Design review of a minibinder against an Enterobacteriaceae protein adenylyltransferase

The target was a protein adenylyltransferase from Enterobacteriaceae, possibly a single domain of it. Its site was a mostly helical surface, with hydrophobic and polar side chains on the helices and charged residues in nearby loops.

Target sequence: MPNIEKEGNALLQDLEEEGYLVGLAQDKFIERLAHYYCEINVLHPFRLGNGMAQRIFFEQLAIHAGYTLDWRNIAVDAWNQANQSGAMGDLSPLRTIFRKVVSEATETE

Starting binder, 66 residues in two helices: MSARERRRRRRIIEQLKKEIIRLTKMALDPAKDGDGDDDDDDIEMLKLFVRMLLKMLKYAEEELNQ

Structure prediction before any mutation:
């Protein structure tokens, strides 16, 4: 049985030590985003419908770091396969998807 | 800090506050008919995300005050 509280707090500490990914160039941000997204997903794979909280969190993380996440053009099968590969230790498909998803935030008045 | 950057940081803070409230409500009033073990783990993950967002909010507020 996973210990979400203990392992989750460790991930939060790691993220805090990285300044919530603020100040990273886009390629590095994508690398670290894929890492944390995968670690959270391994800790507790959300059932259908509950994955919204994970997406909300990472959307806010990105905005705070100066980026925007746009998930609209990512095929469900590609997303599922990338997360499965990440859980097995290969982050390359997740990083590829996040390169399509991440862009610099644009301020609108 | 420029006035434009200060406005951007205020908007980020307001959005963080809104999402914190949203996820907190989800953690306190989860869907009824979930599987028992998964519902408890989902609630713990929601609480983790709320804790993470609260820390980000504090960080963002400290940046605004610099």

Structures and outcomes alike came from computational prediction, and none was confirmed by experiment. Each variant was made from the baseline, meaning the best design up to that point.

1. Phenylalanine in place of Tyr59, on the binder's second helix, was predicted to be advantageous and entered the baseline. Both rings lay against target Tyr20 and His64. The hydroxyl was apparently dispensable, though the unchanged contacts did not explain the gain.

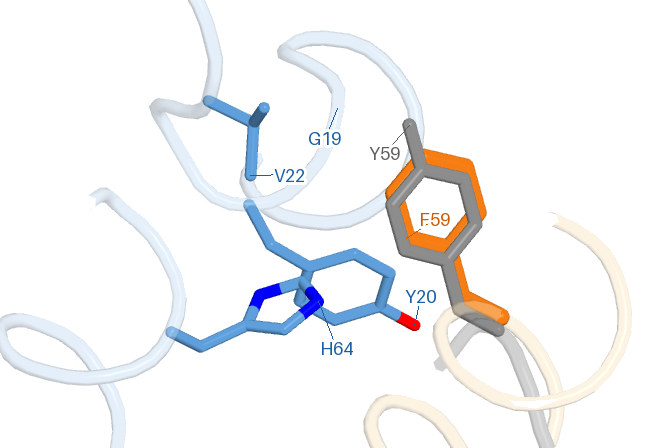
Phenylalanine in place of Tyr59 near target Tyr20 and His64, with the old side chain gray, the new one orange and target residues blue. The close-ups each come from a single predicted structure, whose polar contacts are dashed; the text goes by what most predictions agree on, which may be fewer bonds.

2. Leucine in place of Met52 came out behind in the prediction and was dropped. It kept the contacts with target Leu12 and Phe57 and added Leu15 and Tyr20, but binder Lys55 left target Leu12, and binder Glu63 lost its hydrogen bond to target His64. The branched side chain may have shifted how the helix sat.

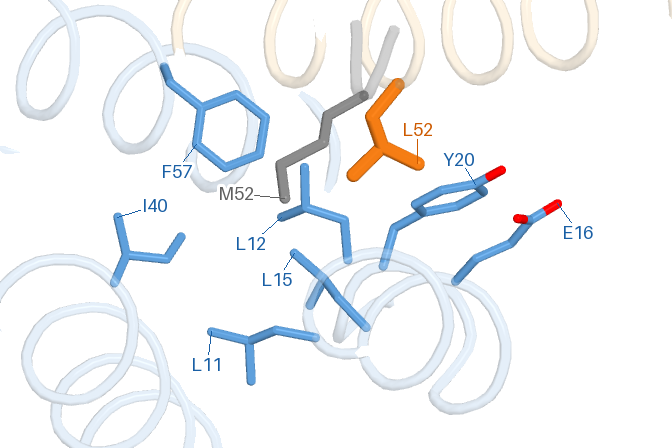
Leucine in place of Met52, among target Leu12, Leu15, Tyr20 and Phe57.

3. With tryptophan in place of Leu16, on the first helix, the modelled interface deteriorated sharply, and the baseline stood. The indole reached target His64 as well as Gln60, while binder Phe59 lost target Tyr20 and binder Glu63 lost its bond to His64. So large a ring may have crowded this end of the site.

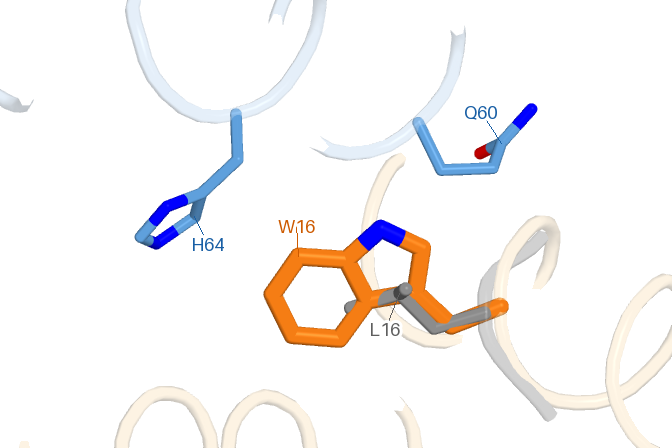
Tryptophan in place of Leu16, beside target Gln60 and His64.

4. Aspartate in place of Leu23 and phenylalanine in place of Asp38 were predicted to be very damaging together and were discarded. Leucine had covered target Ala53 and Ile56, whereas aspartate only grazed Ala53. Position 38 had no stable contact in either design, making a charge against this nonpolar patch the likelier cause.

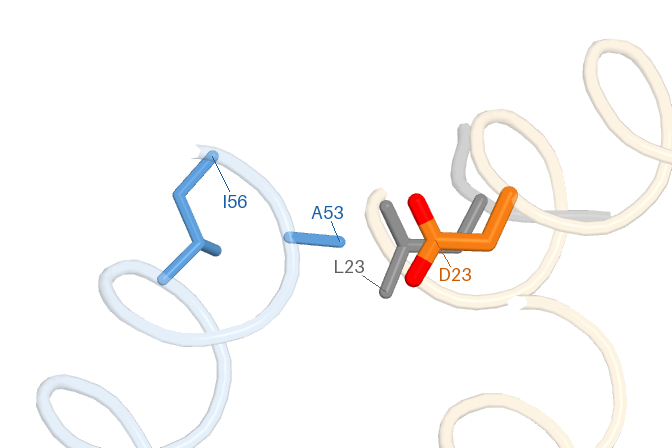
Aspartate in place of Leu23, near target Ala53 and Ile56.

5. Alanine in place of Leu46 left the design less likely to bind, by the model, and was not kept. Only a faint contact with target Ala53 disappeared, so the leucine may also have supported the binder's own packing.

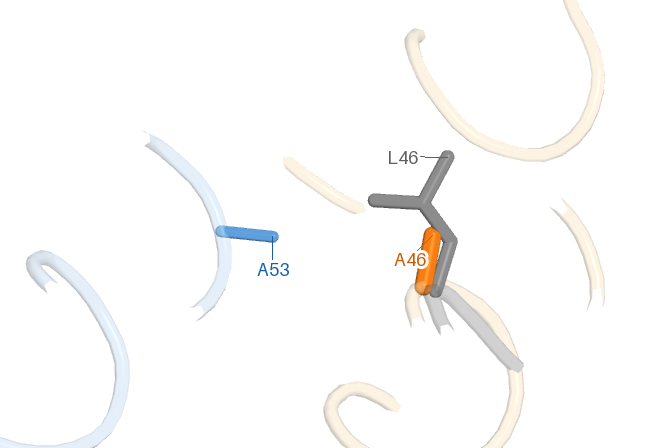
Alanine in place of Leu46, near target Ala53.

6. Glutamine in place of Glu19 and arginine in place of Phe49 came out far behind in the prediction and were rejected. Glu19 had rested on target Ile56 and Gln60, and Phe49 among target Ile40, Ala53, Gln54 and Phe57. The variant could not be placed reliably, plausibly because that largely nonpolar pocket would not accommodate a charge.

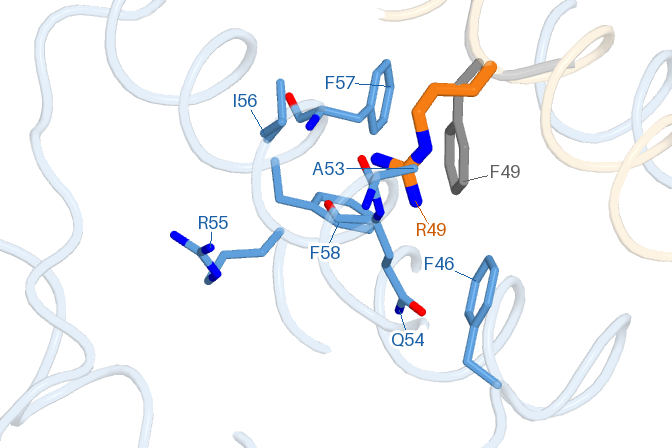
Arginine in place of Phe49, overlaid on the earlier design's pose near target Ala53, Gln54 and Phe57.

7. Tryptophan in place of both Leu23 and Met45, serine in place of Phe49 and arginine in place of Glu63 were predicted to be severely damaging, and none was kept. No dependable binding arrangement emerged. The swaps removed the pocket-filling ring, enlarged the residue lying on target Ile4, Leu43, His44 and Phe46, and altered partners of target Ile56 and His64, so no single one could be blamed.

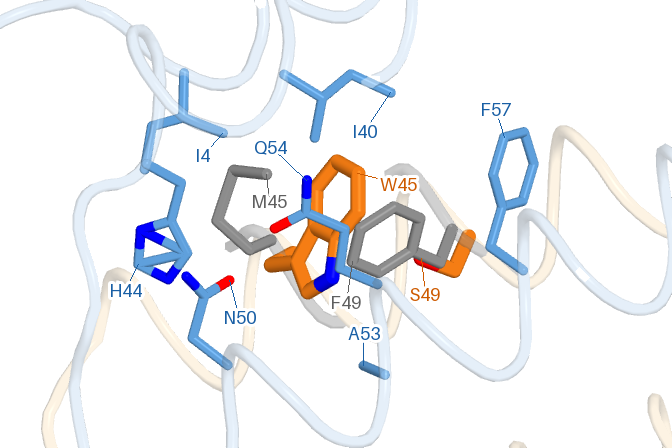
Tryptophan in place of Met45 and serine in place of Phe49, with target Ile4, Ile40, His44 and Phe57.

8. With glutamine in place of Glu19, lysine in place of Asp40, aspartate in place of Glu44 and leucine in place of Ala60, the modelled interface deteriorated, and the baseline stayed. Gln19 kept the old contacts, Lys40 made no lasting ones, and Asp44 and Leu60 met target Ile4 and His64, respectively. Binder Glu63 again lost its hydrogen bond, which may have offset the added packing.

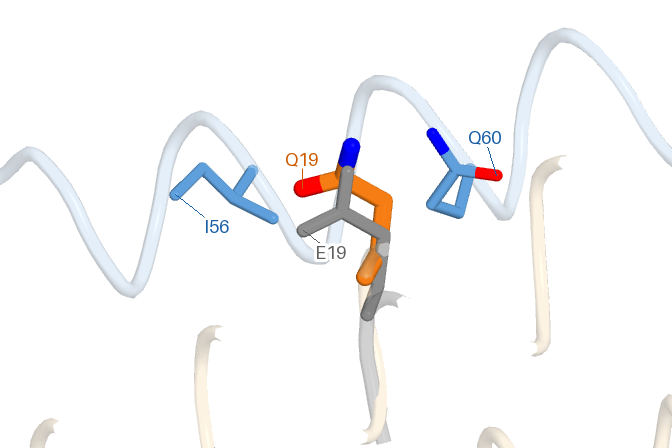
Glutamine in place of Glu19, beside target Ile56 and Gln60.

9. Threonine in place of Glu19, asparagine in place of Asp41, leucine in place of Asp42 and alanine in place of Met52 came out ahead in the prediction and formed the new baseline. Thr19 gained a hydrogen bond to target Gln60, Asn41 stayed on target Ile4, and Leu42 gave up a hydrogen bond to target His44. Ala52 retained target Phe57 but not Leu12. The new bond, or less negative charge facing an acidic target, may have helped, but neither was isolated.

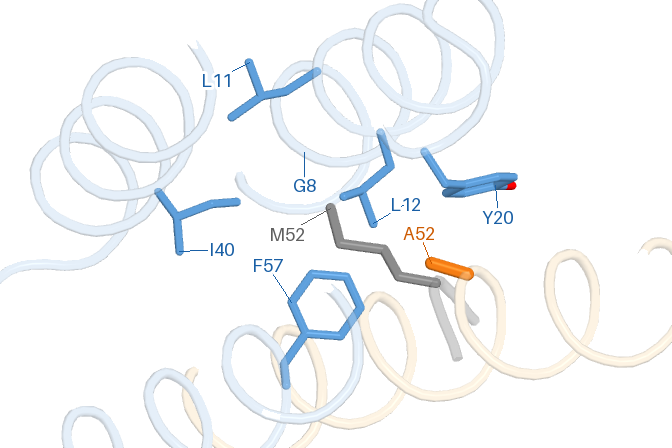
Alanine in place of Met52, near target Leu12 and Phe57.

10. Leucine in place of Met26, glutamate in place of Asp33, lysine in place of Asp38 and phenylalanine in place of Leu53 were predicted to be damaging and were set aside. Position 26 moved from target Ala53 to target Met52, which Glu33 also reached. Lys38 found no steady partner, Phe53 kept target Phe57 and Gln60, and binder Ile12 lost target His64. These contacts offered no clear explanation.

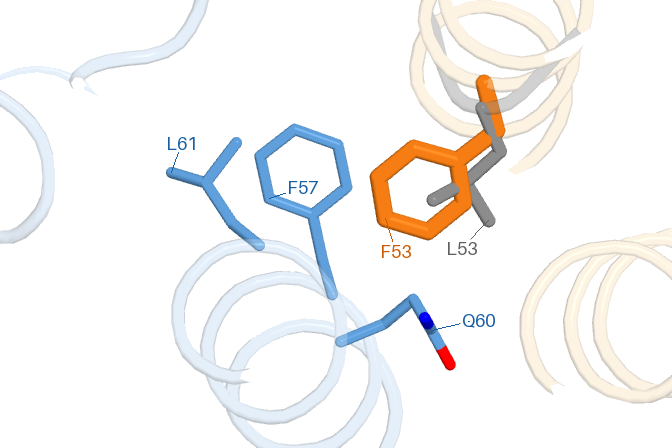
Phenylalanine in place of Leu53, with target Phe57, Gln60 and Leu61.

11. With histidine in place of Leu16, lysine in place of Glu44 and valine in place of Ala60, the modelled interface improved, and all were carried forward. Where leucine had simply leaned on target Gln60, histidine packed against and hydrogen-bonded to both Gln60 and His64. Lys44 replaced a like-charge approach to target Glu5 with packing, and Val60 brushed target His64. Better polar matching at both spots probably contributed.

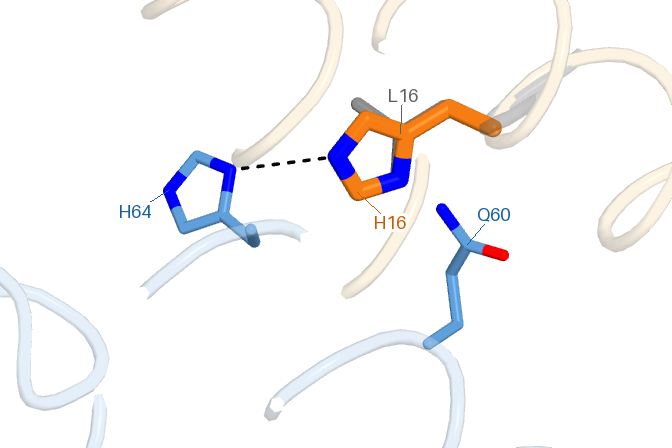
Histidine in place of Leu16, beside target Gln60 and His64.

12. Glutamate in place of Gln15, leucine in place of His16, serine in place of Thr19 and aspartate in place of Asn41 made the design much less likely to bind, by the model, and were dropped. Position 15 lost target Ile63, and position 41 lost target His44. Ser19 preserved its hydrogen bond to target Gln60, but Leu16 could form none of histidine's, a likely part of the decline.

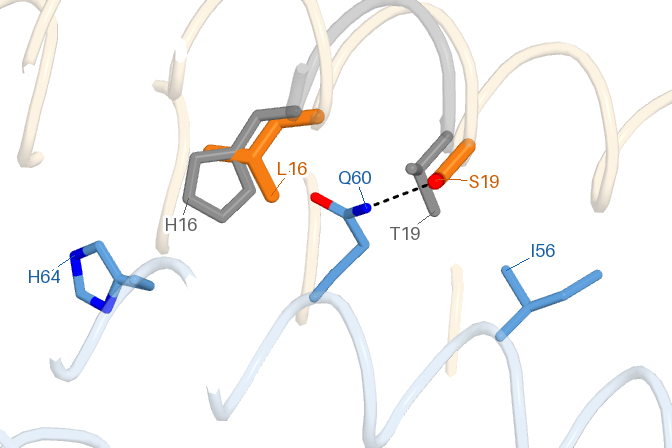
Serine in place of Thr19 and leucine in place of His16, with target Ile56, Gln60 and His64.

13. Aspartate in place of Glu62 was predicted to be tolerated, leaving the baseline unchanged. Neither side chain engaged the target consistently, and the charge was conserved.

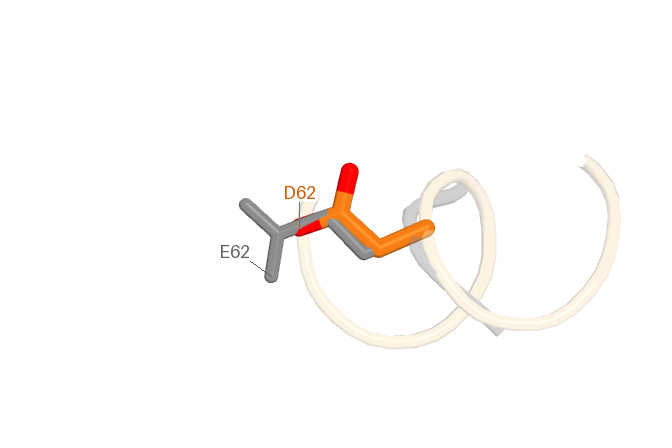
Aspartate in place of Glu62, with no target residue near enough to draw.

14. Leucine in place of Phe59 and tryptophan in place of Val60 came out about level in the prediction and were not adopted. Position 59 lost its light touch on target His64 while position 60 settled against it, so the two changes may have cancelled.

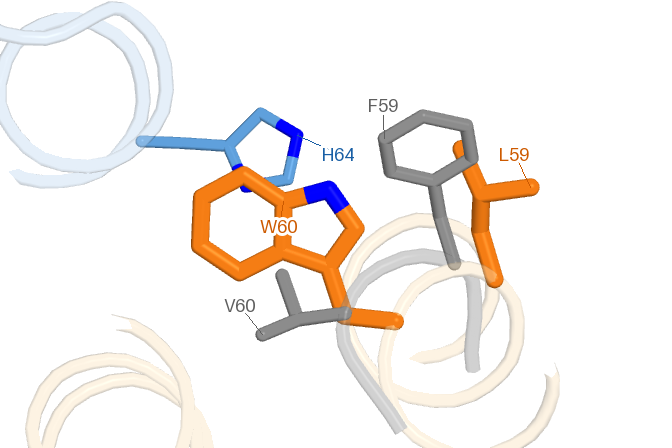
Tryptophan in place of Val60 and leucine in place of Phe59, near target His64.

15. Glutamine in place of Leu48 left the modelled interface about as good as before and was not retained. Leucine had lain across target Gly8, Asn9 and Leu12. Glutamine still covered Gly8 and Leu12, and hydrogen-bonded to target Asn9 and the backbone of Glu5. Losses elsewhere perhaps balanced this: binder His16 no longer bonded to target Gln60, and binder Asn41 and Met45 left target Ile4.

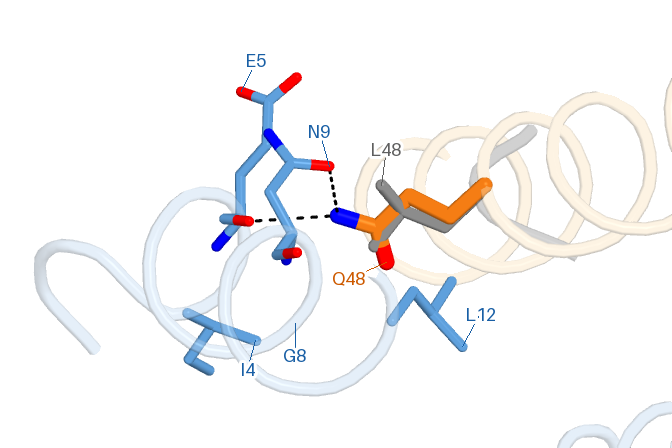
Glutamine in place of Leu48, with target Glu5, Gly8, Asn9 and Leu12.

16. Phenylalanine in place of Arg11, serine in place of Asn41, glutamate in place of Leu48 and methionine in place of Lys55 were predicted to be tolerated, and the baseline held. Phe11 and Ser41 only skimmed the target, while Glu48 kept target Asn9 and Leu12. Met55 stayed on target Tyr20 without the salt bridge to Glu16, suggesting that this bridge was not essential.

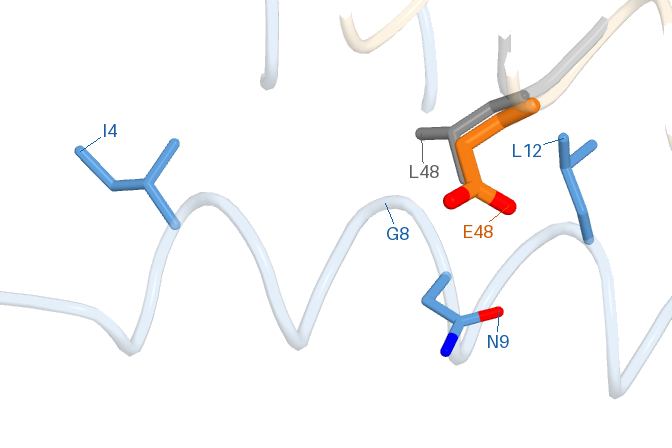
Glutamate in place of Leu48, near target Gly8, Asn9 and Leu12.

17. Threonine in place of Pro30 and glycine in place of Asp39 made the design more likely to bind, by the model, and both joined the baseline. Neither position held a target contact before or after. They flanked the turn between the binder's helices, so an effect on its shape was possible.

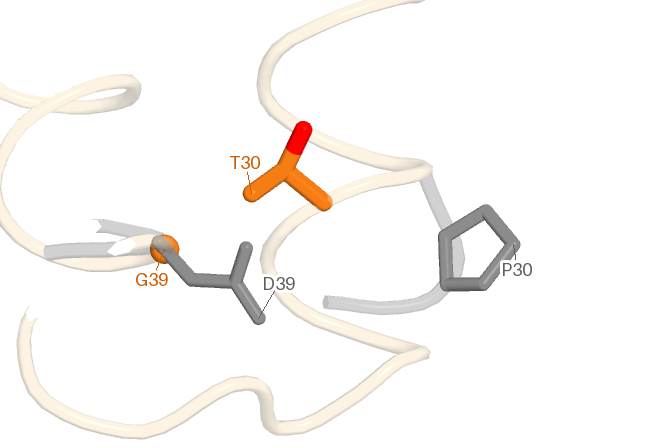
Glycine in place of Asp39 and threonine in place of Pro30, with no target residue near enough to draw.

18. Tyrosine in place of His16, tryptophan in place of Phe49 and isoleucine in place of Leu53 came out far behind in the prediction and were discarded. Tyr16 kept the hydrogen bond to target His64 but lost that to Gln60. Trp49 exchanged target Ile40 for Leu12, hinting that the larger ring sat differently in the pocket, while Ile53 kept leucine's partners. Either aromatic swap could have contributed.

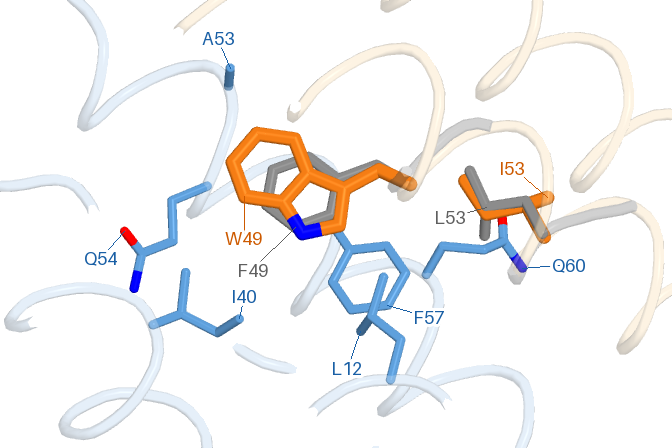
Tryptophan in place of Phe49 and isoleucine in place of Leu53, with target Leu12, Ile40, Phe57 and Gln60.

The best design was variant 17, which also carried the swaps of variants 1, 9 and 11. It came out far ahead of the start in the prediction, with a confidently modelled interface.

Final sequence: MSARERRRRRRIIEQHKKTIIRLTKMALDTAKDGDGDDGDNLIKMLKLFVRALLKMLKFVEEELNQ

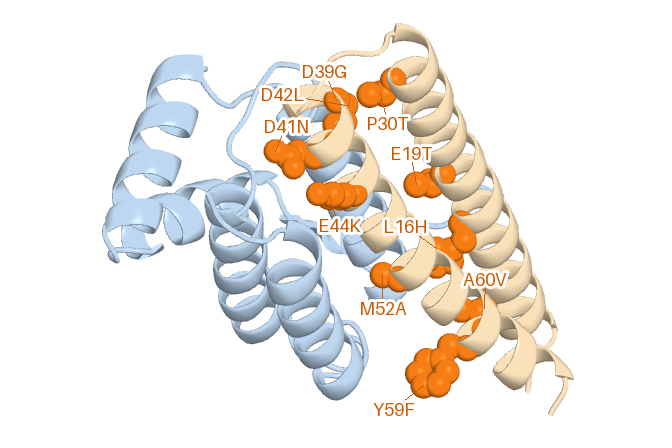
The final complex, with the target pale blue, the binder pale orange and side chains that differ from the start as orange spheres.

The predictions favored a hydrophobic center. Binder Phe49 sat among target Ile40, Ala53, Gln54 and Phe57, supported by binder Met45, Leu46, Leu53 and Met56, while binder Leu23 covered target Ile56. Alanine sufficed at position 52, and phenylalanine was preferred to tyrosine at 59. Around this center they favored binder His16 bonding to target Gln60 and His64, a small hydroxyl side chain at 19 bonding to Gln60, and lysine at 44 beside target Glu5, although each arrived with other swaps. Binder Arg4, Arg8 and Asp38 formed outlying salt bridges with target Glu109, Glu107 and Arg47, respectively, and binder positions 48, 55 and 62 allowed some variation.

The predictions disfavored tryptophan at binder position 16, alanine at 46 and leucine at 52. On the weaker evidence of combined swaps, they also argued against replacing Phe49, putting a charge at 23 or giving up the hydrogen bonds of His16.